# Tuning a minibinder against a BPL/LPL catalytic domain

The target is a BPL/LPL catalytic domain-containing protein, and the sequence shown may be just one domain of it. The site combines an exposed β-strand edge with nearby helices and loops.

Target sequence: MAVDQLMMEQVNDRPILRVYHWVEPTVTFGYFLPLSEATDAFPDDELTYVRRWTGGGVVDHRIDLTYTLAVPRSHELASARGAESYRVIHQAVANVMNALGESVRLTVVDEGDGGAACFTNPVAYDLTNMSGEKVAGAGQRRSRYGLLHQGSVITKITAEAFTQQLVSELCPGTPHDWDPGADMLEASLELAQARYATESWLKKLG

Starting minibinder, 76 residues: REREREREYEFKNKDGNLVKIKITLIYKNGIARVKLEIETSNGQRLKVDQYFVPLGQGESDRERERERERERERER

Folding the sequences together gives this model.
Amino acid sequence: MAVDQLMMEQVNDRPILRVYHWVEPTVTFGYFLPLSEATDAFPDDELTYVRRWTGGGVVDHRIDLTYTLAVPRSHELASARGAESYRVIHQAVANVMNALGESVRLTVVDEGDGGAACFTNPVAYDLTNMSGEKVAGAGQRRSRYGLLHQGSVITKITAEAFTQQLVSELCPGTPHDWDPGADMLEASLELAQARYATESWLKKLG
Amino acid sequence: REREREREYEFKNKDGNLVKIKITLIYKNGIARVKLEIETSNGQRLKVDQYFVPLGQGESDRERERERERERERER
């Protein structure tokens, strides 16, 4: 996403957390999927269907939150090996959800039982509910700027409460004096113009 | 302390549709909330509510602390 790339360019020596949700009922679908896959999977006249810039399947955003953690290269999470950064962030997300009244667990495939499946890493740190259903997952990208972690959470927790509690889990005890000022407003305007002035986005809604 | 800024922008896209964009920035309790509302003349609507928070202490904060330490040493 263009906003996430801009965040990575703005990180300096500390992470930036972005949490957002789709205020209106929305379904997204991967760049290469036909719209009919989304409308067939979630047939509802009140839904907005949005084509993503990325691949993948159909996602129902009526009950989820999306978050991005942009981690600068200098931070130890950005240099963590393999799935460790994924585990640390998802443990924090699990703590948030459990603290705010949900019941979720971190999925661990090879927790010393020896009979683990052949899938050893990426599914091992998703979050599941008490019925075993996946409620949180994420993707990571590394660049010259650091680590970008983008996650989705199925939850009734509000974006504001999720943000406040997640800040406490990731960086306890430090209130932020960060001033978003004119730079954040201008960046948001530039992204809105770039996305909607090309009009490919508007045609892809339908 | 709460601060709020708002900006509206209108333009005609390449298909001839009028696009109206409203961006609201609300800064409160160390969290920046950015509300994006988009409306087009062909009836499309999009609303996104975003929260941004930088985490932890920045490098400039550490450099200011090191500078104060050097000043104390020079005054001995």

At the start, the binder's fourth strand and following loop pair with the target backbone from P15 to V23, while its other strands rest against the loop around target W178 and the helices nearby. All structures and changes in binding here come from computation, not measurement. Substitutions always refer to the binder, and each trial is compared with the baseline, the best design so far.

## Trial 1: K14→R, V53→A

Applied to the baseline, K14→R with V53→A is predicted to be roughly binding-neutral, so neither is kept. Binder position 14 loses its packing against target E199. Alanine at 53 gives up contact with target V167 but keeps the backbone hydrogen bond to target L17, suggesting that strand pairing matters more here than valine's bulk.

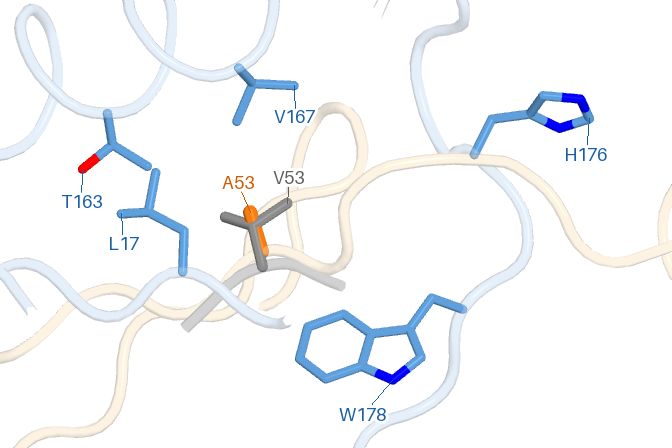
V53→A near target L17 and V167, with the old side chain gray, the new one orange and target residues blue. Here and below, any dashes link polar atoms that lie close in one sampled model; the description keeps to bonds found in a majority of the models.

## Trial 2: N13→I, Y51→V, V53→Q

The likely effect of N13→I, Y51→V and V53→Q is much weaker predicted binding. In the baseline, binder N13 hydrogen-bonds to target E199, and binder Y51 and V53 cover target A159, E160, T163 and V167. The variant cannot be placed reliably, so disrupted packing along the paired strand is only a guess.

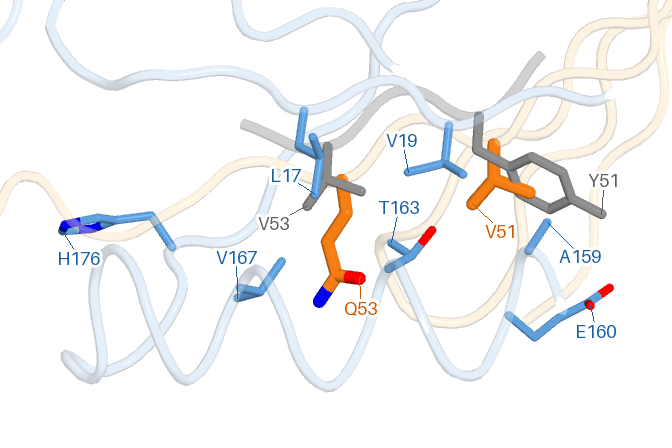
V53→Q and Y51→V beside target L17, V19, T163 and V167.

## Trial 3: G56→S, G58→S

Next come G56→S and G58→S, and the predicted call is reduced binding. The backbone of binder G56 originally hydrogen-bonds to target R14, which binder G58 only grazes. No dependable pose emerges, but this loop may need backbone angles that glycine reaches more easily than serine.

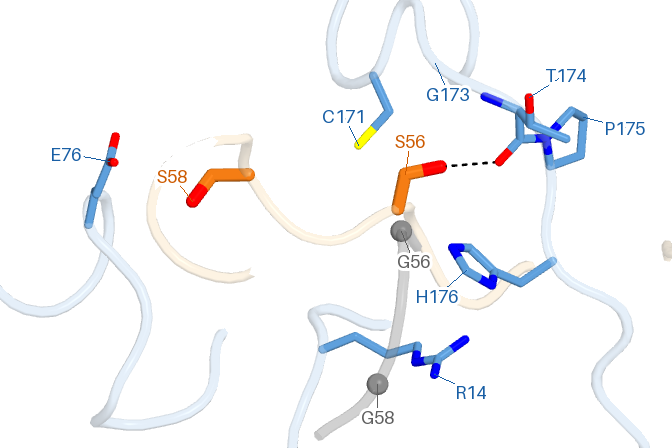
G56→S and G58→S near target R14, G173 and H176.

## Trial 4: D15→Y, G56→L

The predicted affinity of the D15→Y, G56→L variant comes out behind the baseline. Its placement is uncertain. Binder D15 has little contact to lose, merely brushing target E199, so suspicion falls again on replacing G56, though that substitution is not isolated.

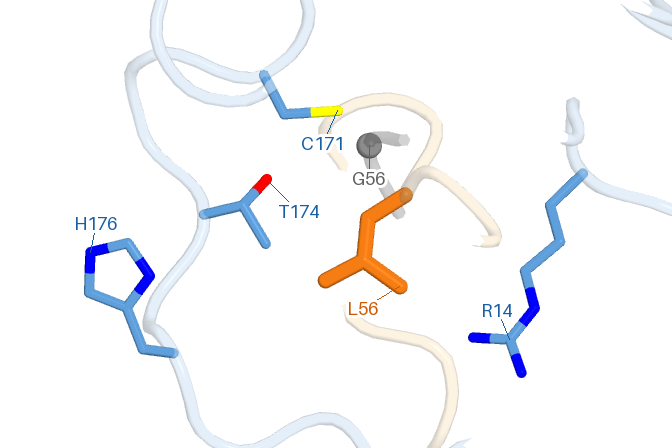
G56→L among target R14, C171, T174 and H176.

## Trial 5: D15→T, A32→E, L55→V

Computationally, the binder carrying D15→T, A32→E and L55→V binds less well than the baseline. Binder A32 normally sits against target W178 and P180, and binder L55 reaches target P15, L17, V167 and L170. Adding charge to one nonpolar patch or shortening the side chain in the other could be costly, but there is no trustworthy pose to check.

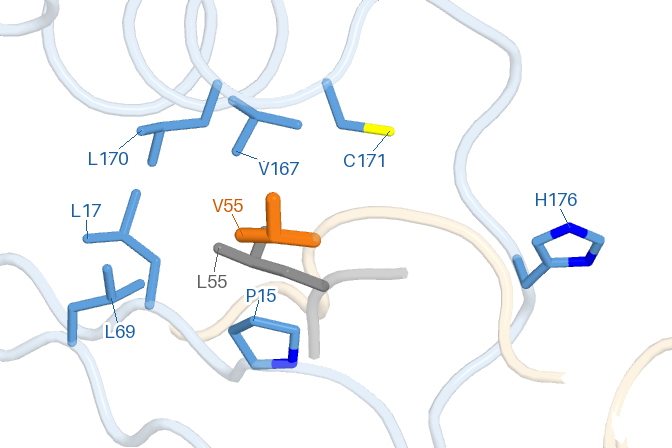
L55→V beside target P15, L17, V167 and L170.

## Trial 6: R5→E, L25→Y, V53→A

The combination of R5→E, L25→Y and V53→A seems to help predicted binding, and it becomes the baseline. On the binder's second strand, L25 only skims target P180 and G181. Tyrosine packs against target G181, M184 and L185 and hydrogen-bonds to D179 and the G181 backbone. Binder E5 also meets target L185, where arginine had no lasting contact, although binder R7 loses its salt bridge to target E186.

A53 keeps its backbone pairing, as in trial 1. Tyrosine is a plausible contributor, with a ring for the nonpolar surface and a hydroxyl for the loop, but the gain belongs to the set.

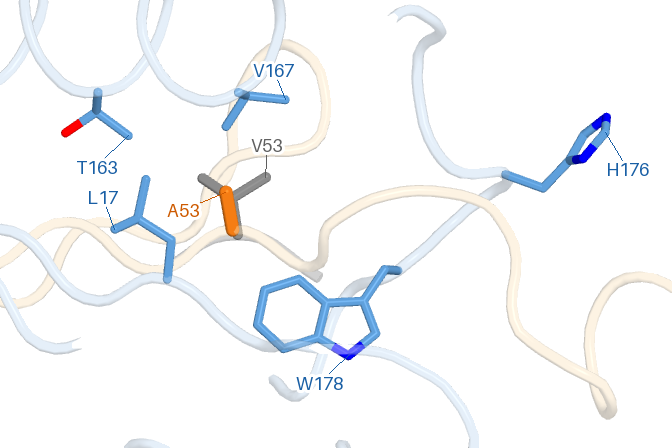
V53→A near target L17, T163, V167 and W178.

## Trial 7: Y25→F, K47→V, Q50→Y

Applied to the baseline, Y25→F, K47→V and Q50→Y are predicted to disfavor binding. Binder F25 packs against target P180 and L185 but loses tyrosine's hydrogen bonds. On the fourth strand, position 47 stops pairing with target V23, and position 50 trades its hydrogen bond to target R18 for packing. Each substitution removes polar contact, so any could contribute.

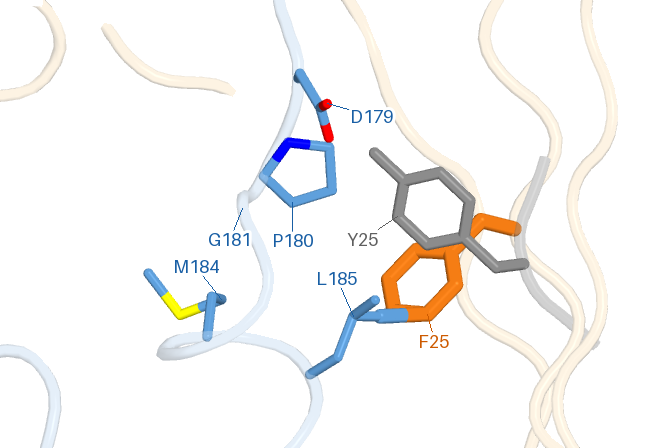
Y25→F beside target D179, P180, G181 and L185.

## Trial 8: Y27→M, D61→Y

The expected effect of Y27→M with D61→Y is weaker binding. Methionine still touches target W178 but loses the hydrogen bond to its backbone. Binder position 61 gives up a salt bridge to target R14 and, in a shifted pose, meets target E76, L77 and V88. These contacts and new salt bridges elsewhere apparently fail to repay the losses.

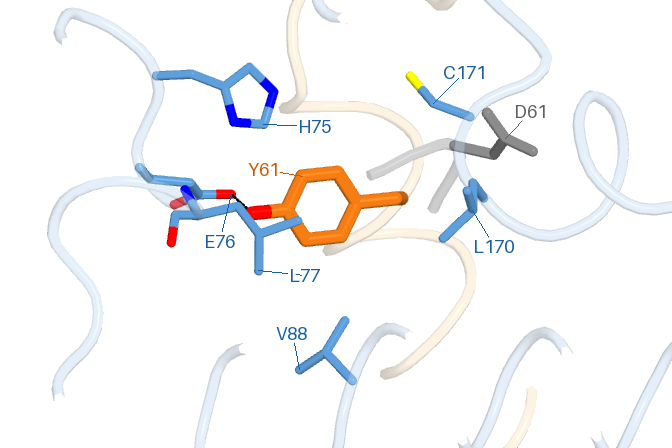
D61→Y near target E76, L77 and V88, with the old binder laid onto the new pose.

## Trial 9: L36→V, G58→W

For L36→V with G58→W, the predicted call is reduced binding. The shorter valine on the third strand largely withdraws from target A192 and loses Y196. Tryptophan gains a broad patch comprising target P15, L69, H75, L77 and L170, yet binder R7, F11 and Y25 each lose some packing. A large new contact may come at the expense of fit elsewhere.

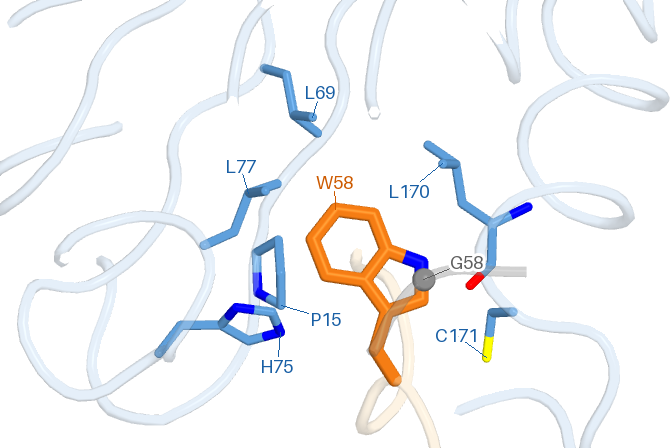
G58→W near target P15, L69 and L170, with the old binder laid onto the new pose.

## Trial 10: T40→I, F52→L

The modelled affinity of the T40→I, F52→L variant comes out far behind the baseline. Binder F52 nestles among target V3, M7, R18, W178 and M184, whereas leucine reaches only R18. The aromatic ring probably fills a pocket that leucine cannot span. Position 40 also loses target W201 and L202, so the blame may be shared.

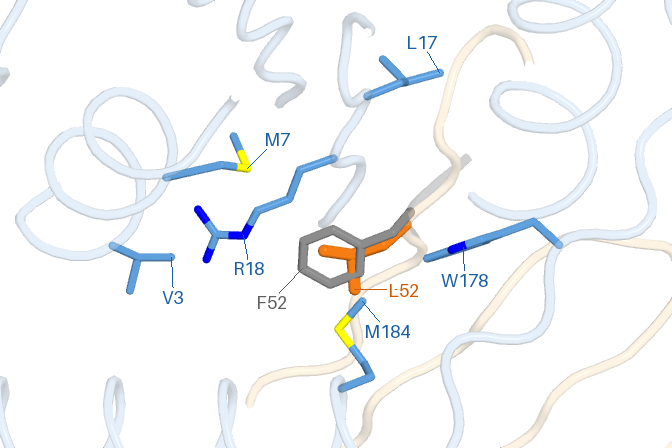
F52→L among target V3, M7, R18, W178 and M184.

## Trial 11: Y51→F, A53→T, D61→L

Computationally, the binder carrying Y51→F, A53→T and D61→L binds far less well than the baseline. It has no reliable pose. The substitutions remove a hydroxyl near target E160, add a polar branch where the binder pairs with target L17, and remove the charge that engages target R14. Size alone at 53 is an unlikely cause, since the similarly sized valine is tolerated.

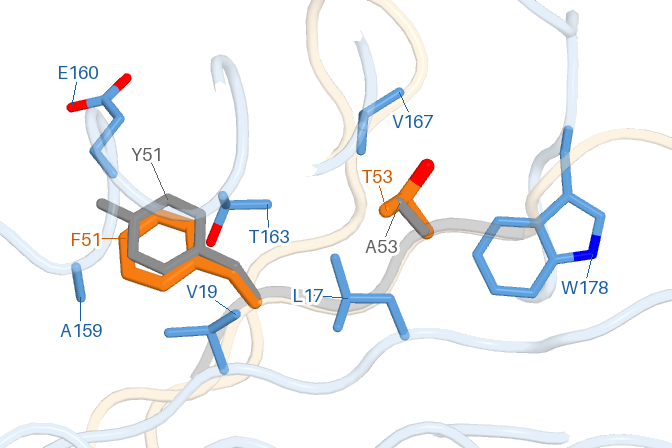
Y51→F and A53→T beside target L17, V19, E160 and T163.

## Trial 12: L36→E, P54→L, D61→E

Together, L36→E, P54→L and D61→E seem to do little to predicted binding, so the baseline stays. The pose shifts, moving position 36 from target A192 and Y196 to L185. Binder L54 gains a backbone hydrogen bond with target H176, while position 61 loses its salt bridge to target R14. The gains and losses may simply cancel.

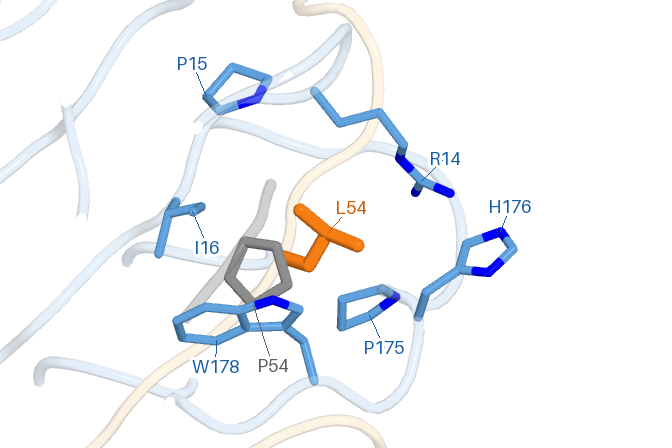
P54→L near target R14, H176 and W178.

## Trial 13: Y9→M, A53→Y

Applied to the baseline, Y9→M with A53→Y strongly disfavors binding in the prediction. Binder Y9 normally rests on target L189, and A53 pairs with target L17. The variant's position is unresolved, but a bulky ring at 53 could crowd the paired strands apart.

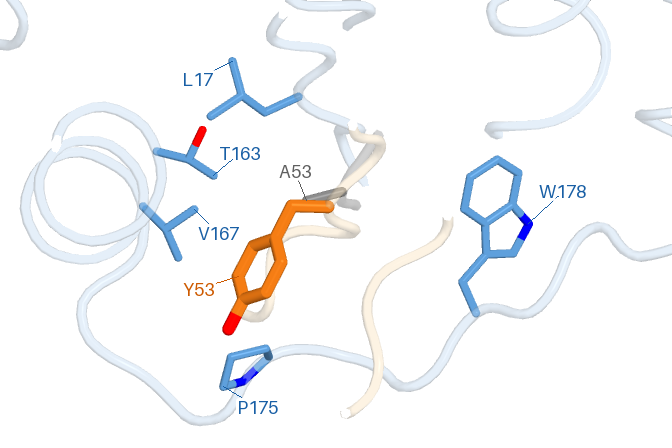
A53→Y beside target L17, V167 and W178.

## Trial 14: Y25→K, V34→Y

The likely effect of Y25→K with V34→Y is much weaker computed binding. Lysine removes the ring and hydroxyl that engage target D179, G181 and their neighbors, while tyrosine adds bulk where binder V34 meets target M184. Either could spoil the fit, though no convincing pose is available to show how.

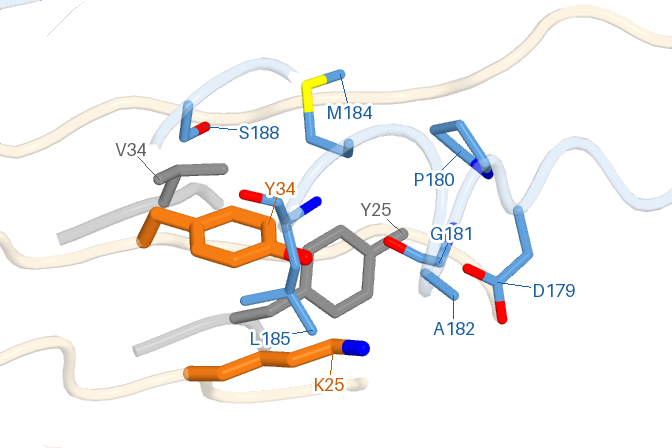
Y25→K and V34→Y near target D179, G181 and M184, with the variant laid onto the earlier design's pose.

## Trial 15: Y9→R, I21→L

For Y9→R with I21→L, the predicted call is enhanced binding, and both join the baseline. On the first strand, position 9 leaves target L189 to pack against A182 and form salt bridges with D183 and E186. Arginine's long, positive side chain plausibly suits this acidic end of the helix. Position 21 moves from target A192 to L189.

The whole pose shifts too: binder F11 now lies on target E186 and L189, and binder R3 switches its salt bridge from target D179 to D177. Neither substitution can take sole credit.

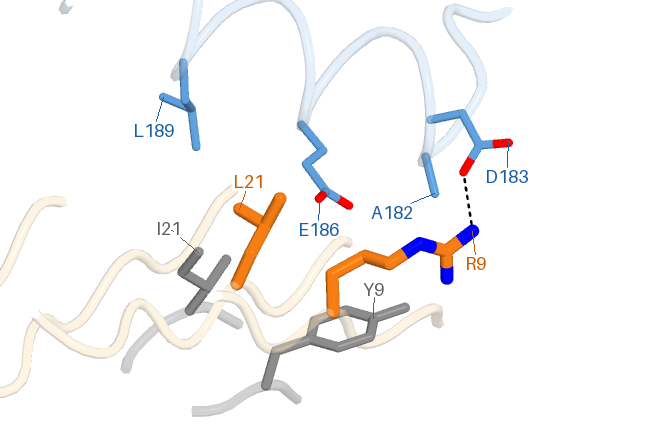
Y9→R and I21→L near target D183, E186 and L189, with the old binder laid onto the new pose.

## Trial 16: L36→Y, F52→K, E59→S

The predicted affinity of the L36→Y, F52→K, E59→S variant comes out far behind the baseline. Lysine at 52 keeps only target R18, losing V3, M7, W178 and P180. A positive charge is probably a poor match for a greasy pocket beside an arginine. Position 36 also loses target L185, position 59 stays marginal, and the pose shifts, breaking the bridge from binder R9 to target D183.

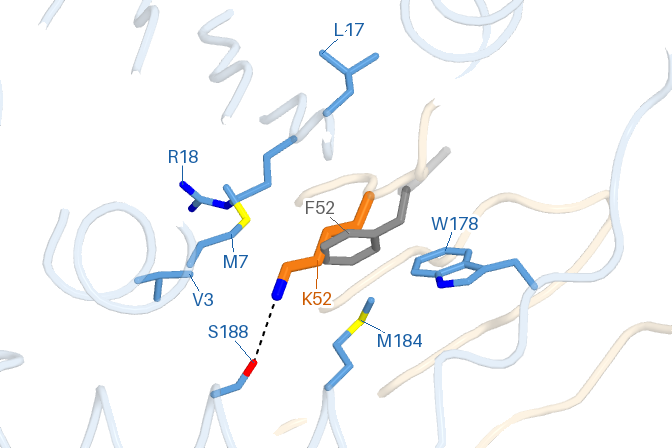
F52→K among target V3, M7, R18 and W178.

## Trial 17: R9→Y, F52→L, Q57→L

Computationally, the binder carrying R9→Y, F52→L and Q57→L binds much less well than the baseline. In a shifted pose, position 9 trades its salt bridges for packing on target L189. Leucine at 52 holds target R18 and W178 but loses V3, M7 and P180, and position 57 hardly engages either way. Every replacement of F52 accompanies a large drop, which implicates its ring without isolating it.

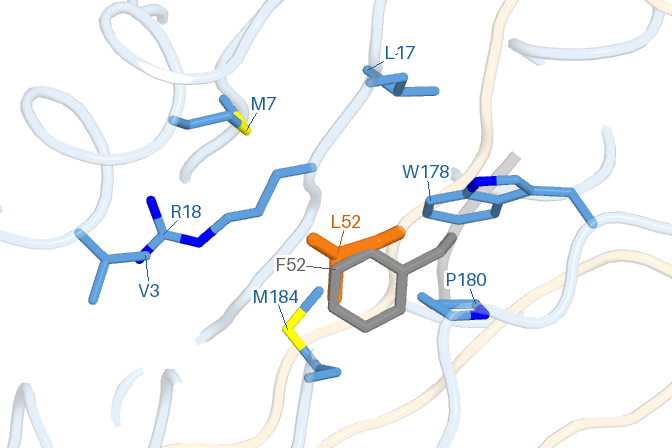
F52→L among target V3, M7, R18, W178 and P180.

## Trial 18: T24→I, P54→Y

The pair T24→I and P54→Y seems to help predicted binding, and both are kept. Tyrosine retains proline's packing on target R14 and W178, gives up P175 through D177, and adds a hydrogen bond to D13. Next door, binder L55 gains a backbone hydrogen bond to target R14 while losing L69. Position 24 has no consistent target contact before or after, so tyrosine is the likelier contributor, though isoleucine could stabilize the binder's sheet.

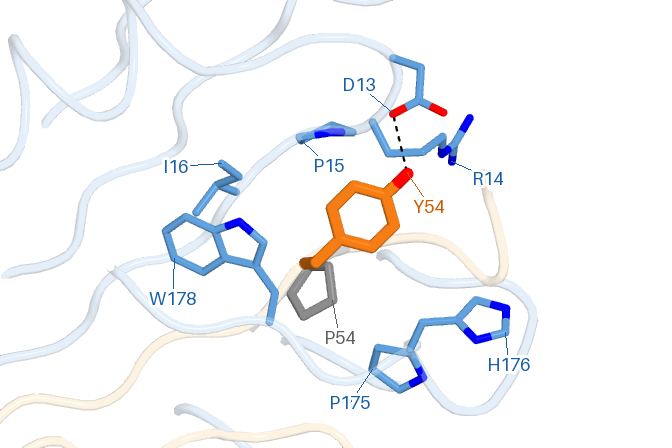
P54→Y beside target D13, R14 and W178.

## What this target wants from a binder

The best design is the one from trial 18, carrying R5→E, Y9→R, I21→L, T24→I, L25→Y, V53→A and P54→Y. It is predicted to bind far better than the start, with a confidently modelled interface.

Final sequence: REREEEREREFKNKDGNLVKLKIIYIYKNGIARVKLEIETSNGQRLKVDQYFAYLGQGESDRERERERERERERER

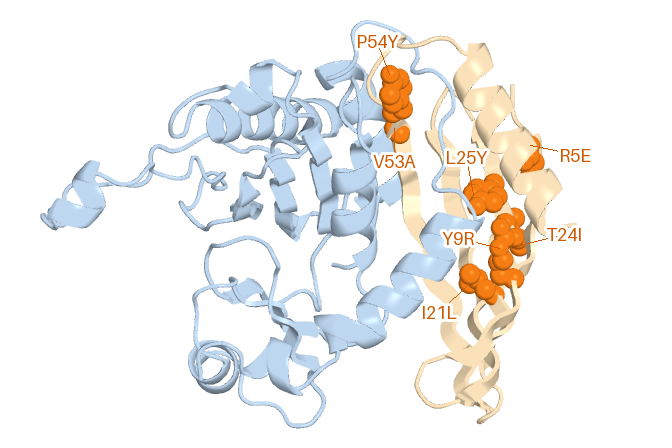
The final complex, with the target pale blue, the binder pale orange and side chains that differ from the start as orange spheres.

The predictions favor a binder whose Y51, A53 and L55 pair with the backbone of target V19, L17 and P15. Along that stretch they favor tyrosine at 51 against the helix around target T163, phenylalanine at 52 in the pocket by target M7 and W178, and a small nonpolar residue at 53. Tyrosine at 54 reaches target D13, leucine at 55 covers a hydrophobic patch, and glycine suits 56.

Across the sheet, they favor tyrosines at binder 25 and 27 that hydrogen-bond to the loop around target D179, arginine at 9 facing target D183 and E186, and nonpolar side chains at 11, 21 and 23 over target L185 and L189.

Because substitutions come in groups, these preferences are inferences. On that basis, the predictions argue against replacing F52, putting bulky or polar residues at 53, replacing the glycines at 56 and 58, or giving up established hydrogen bonds just to add contact area.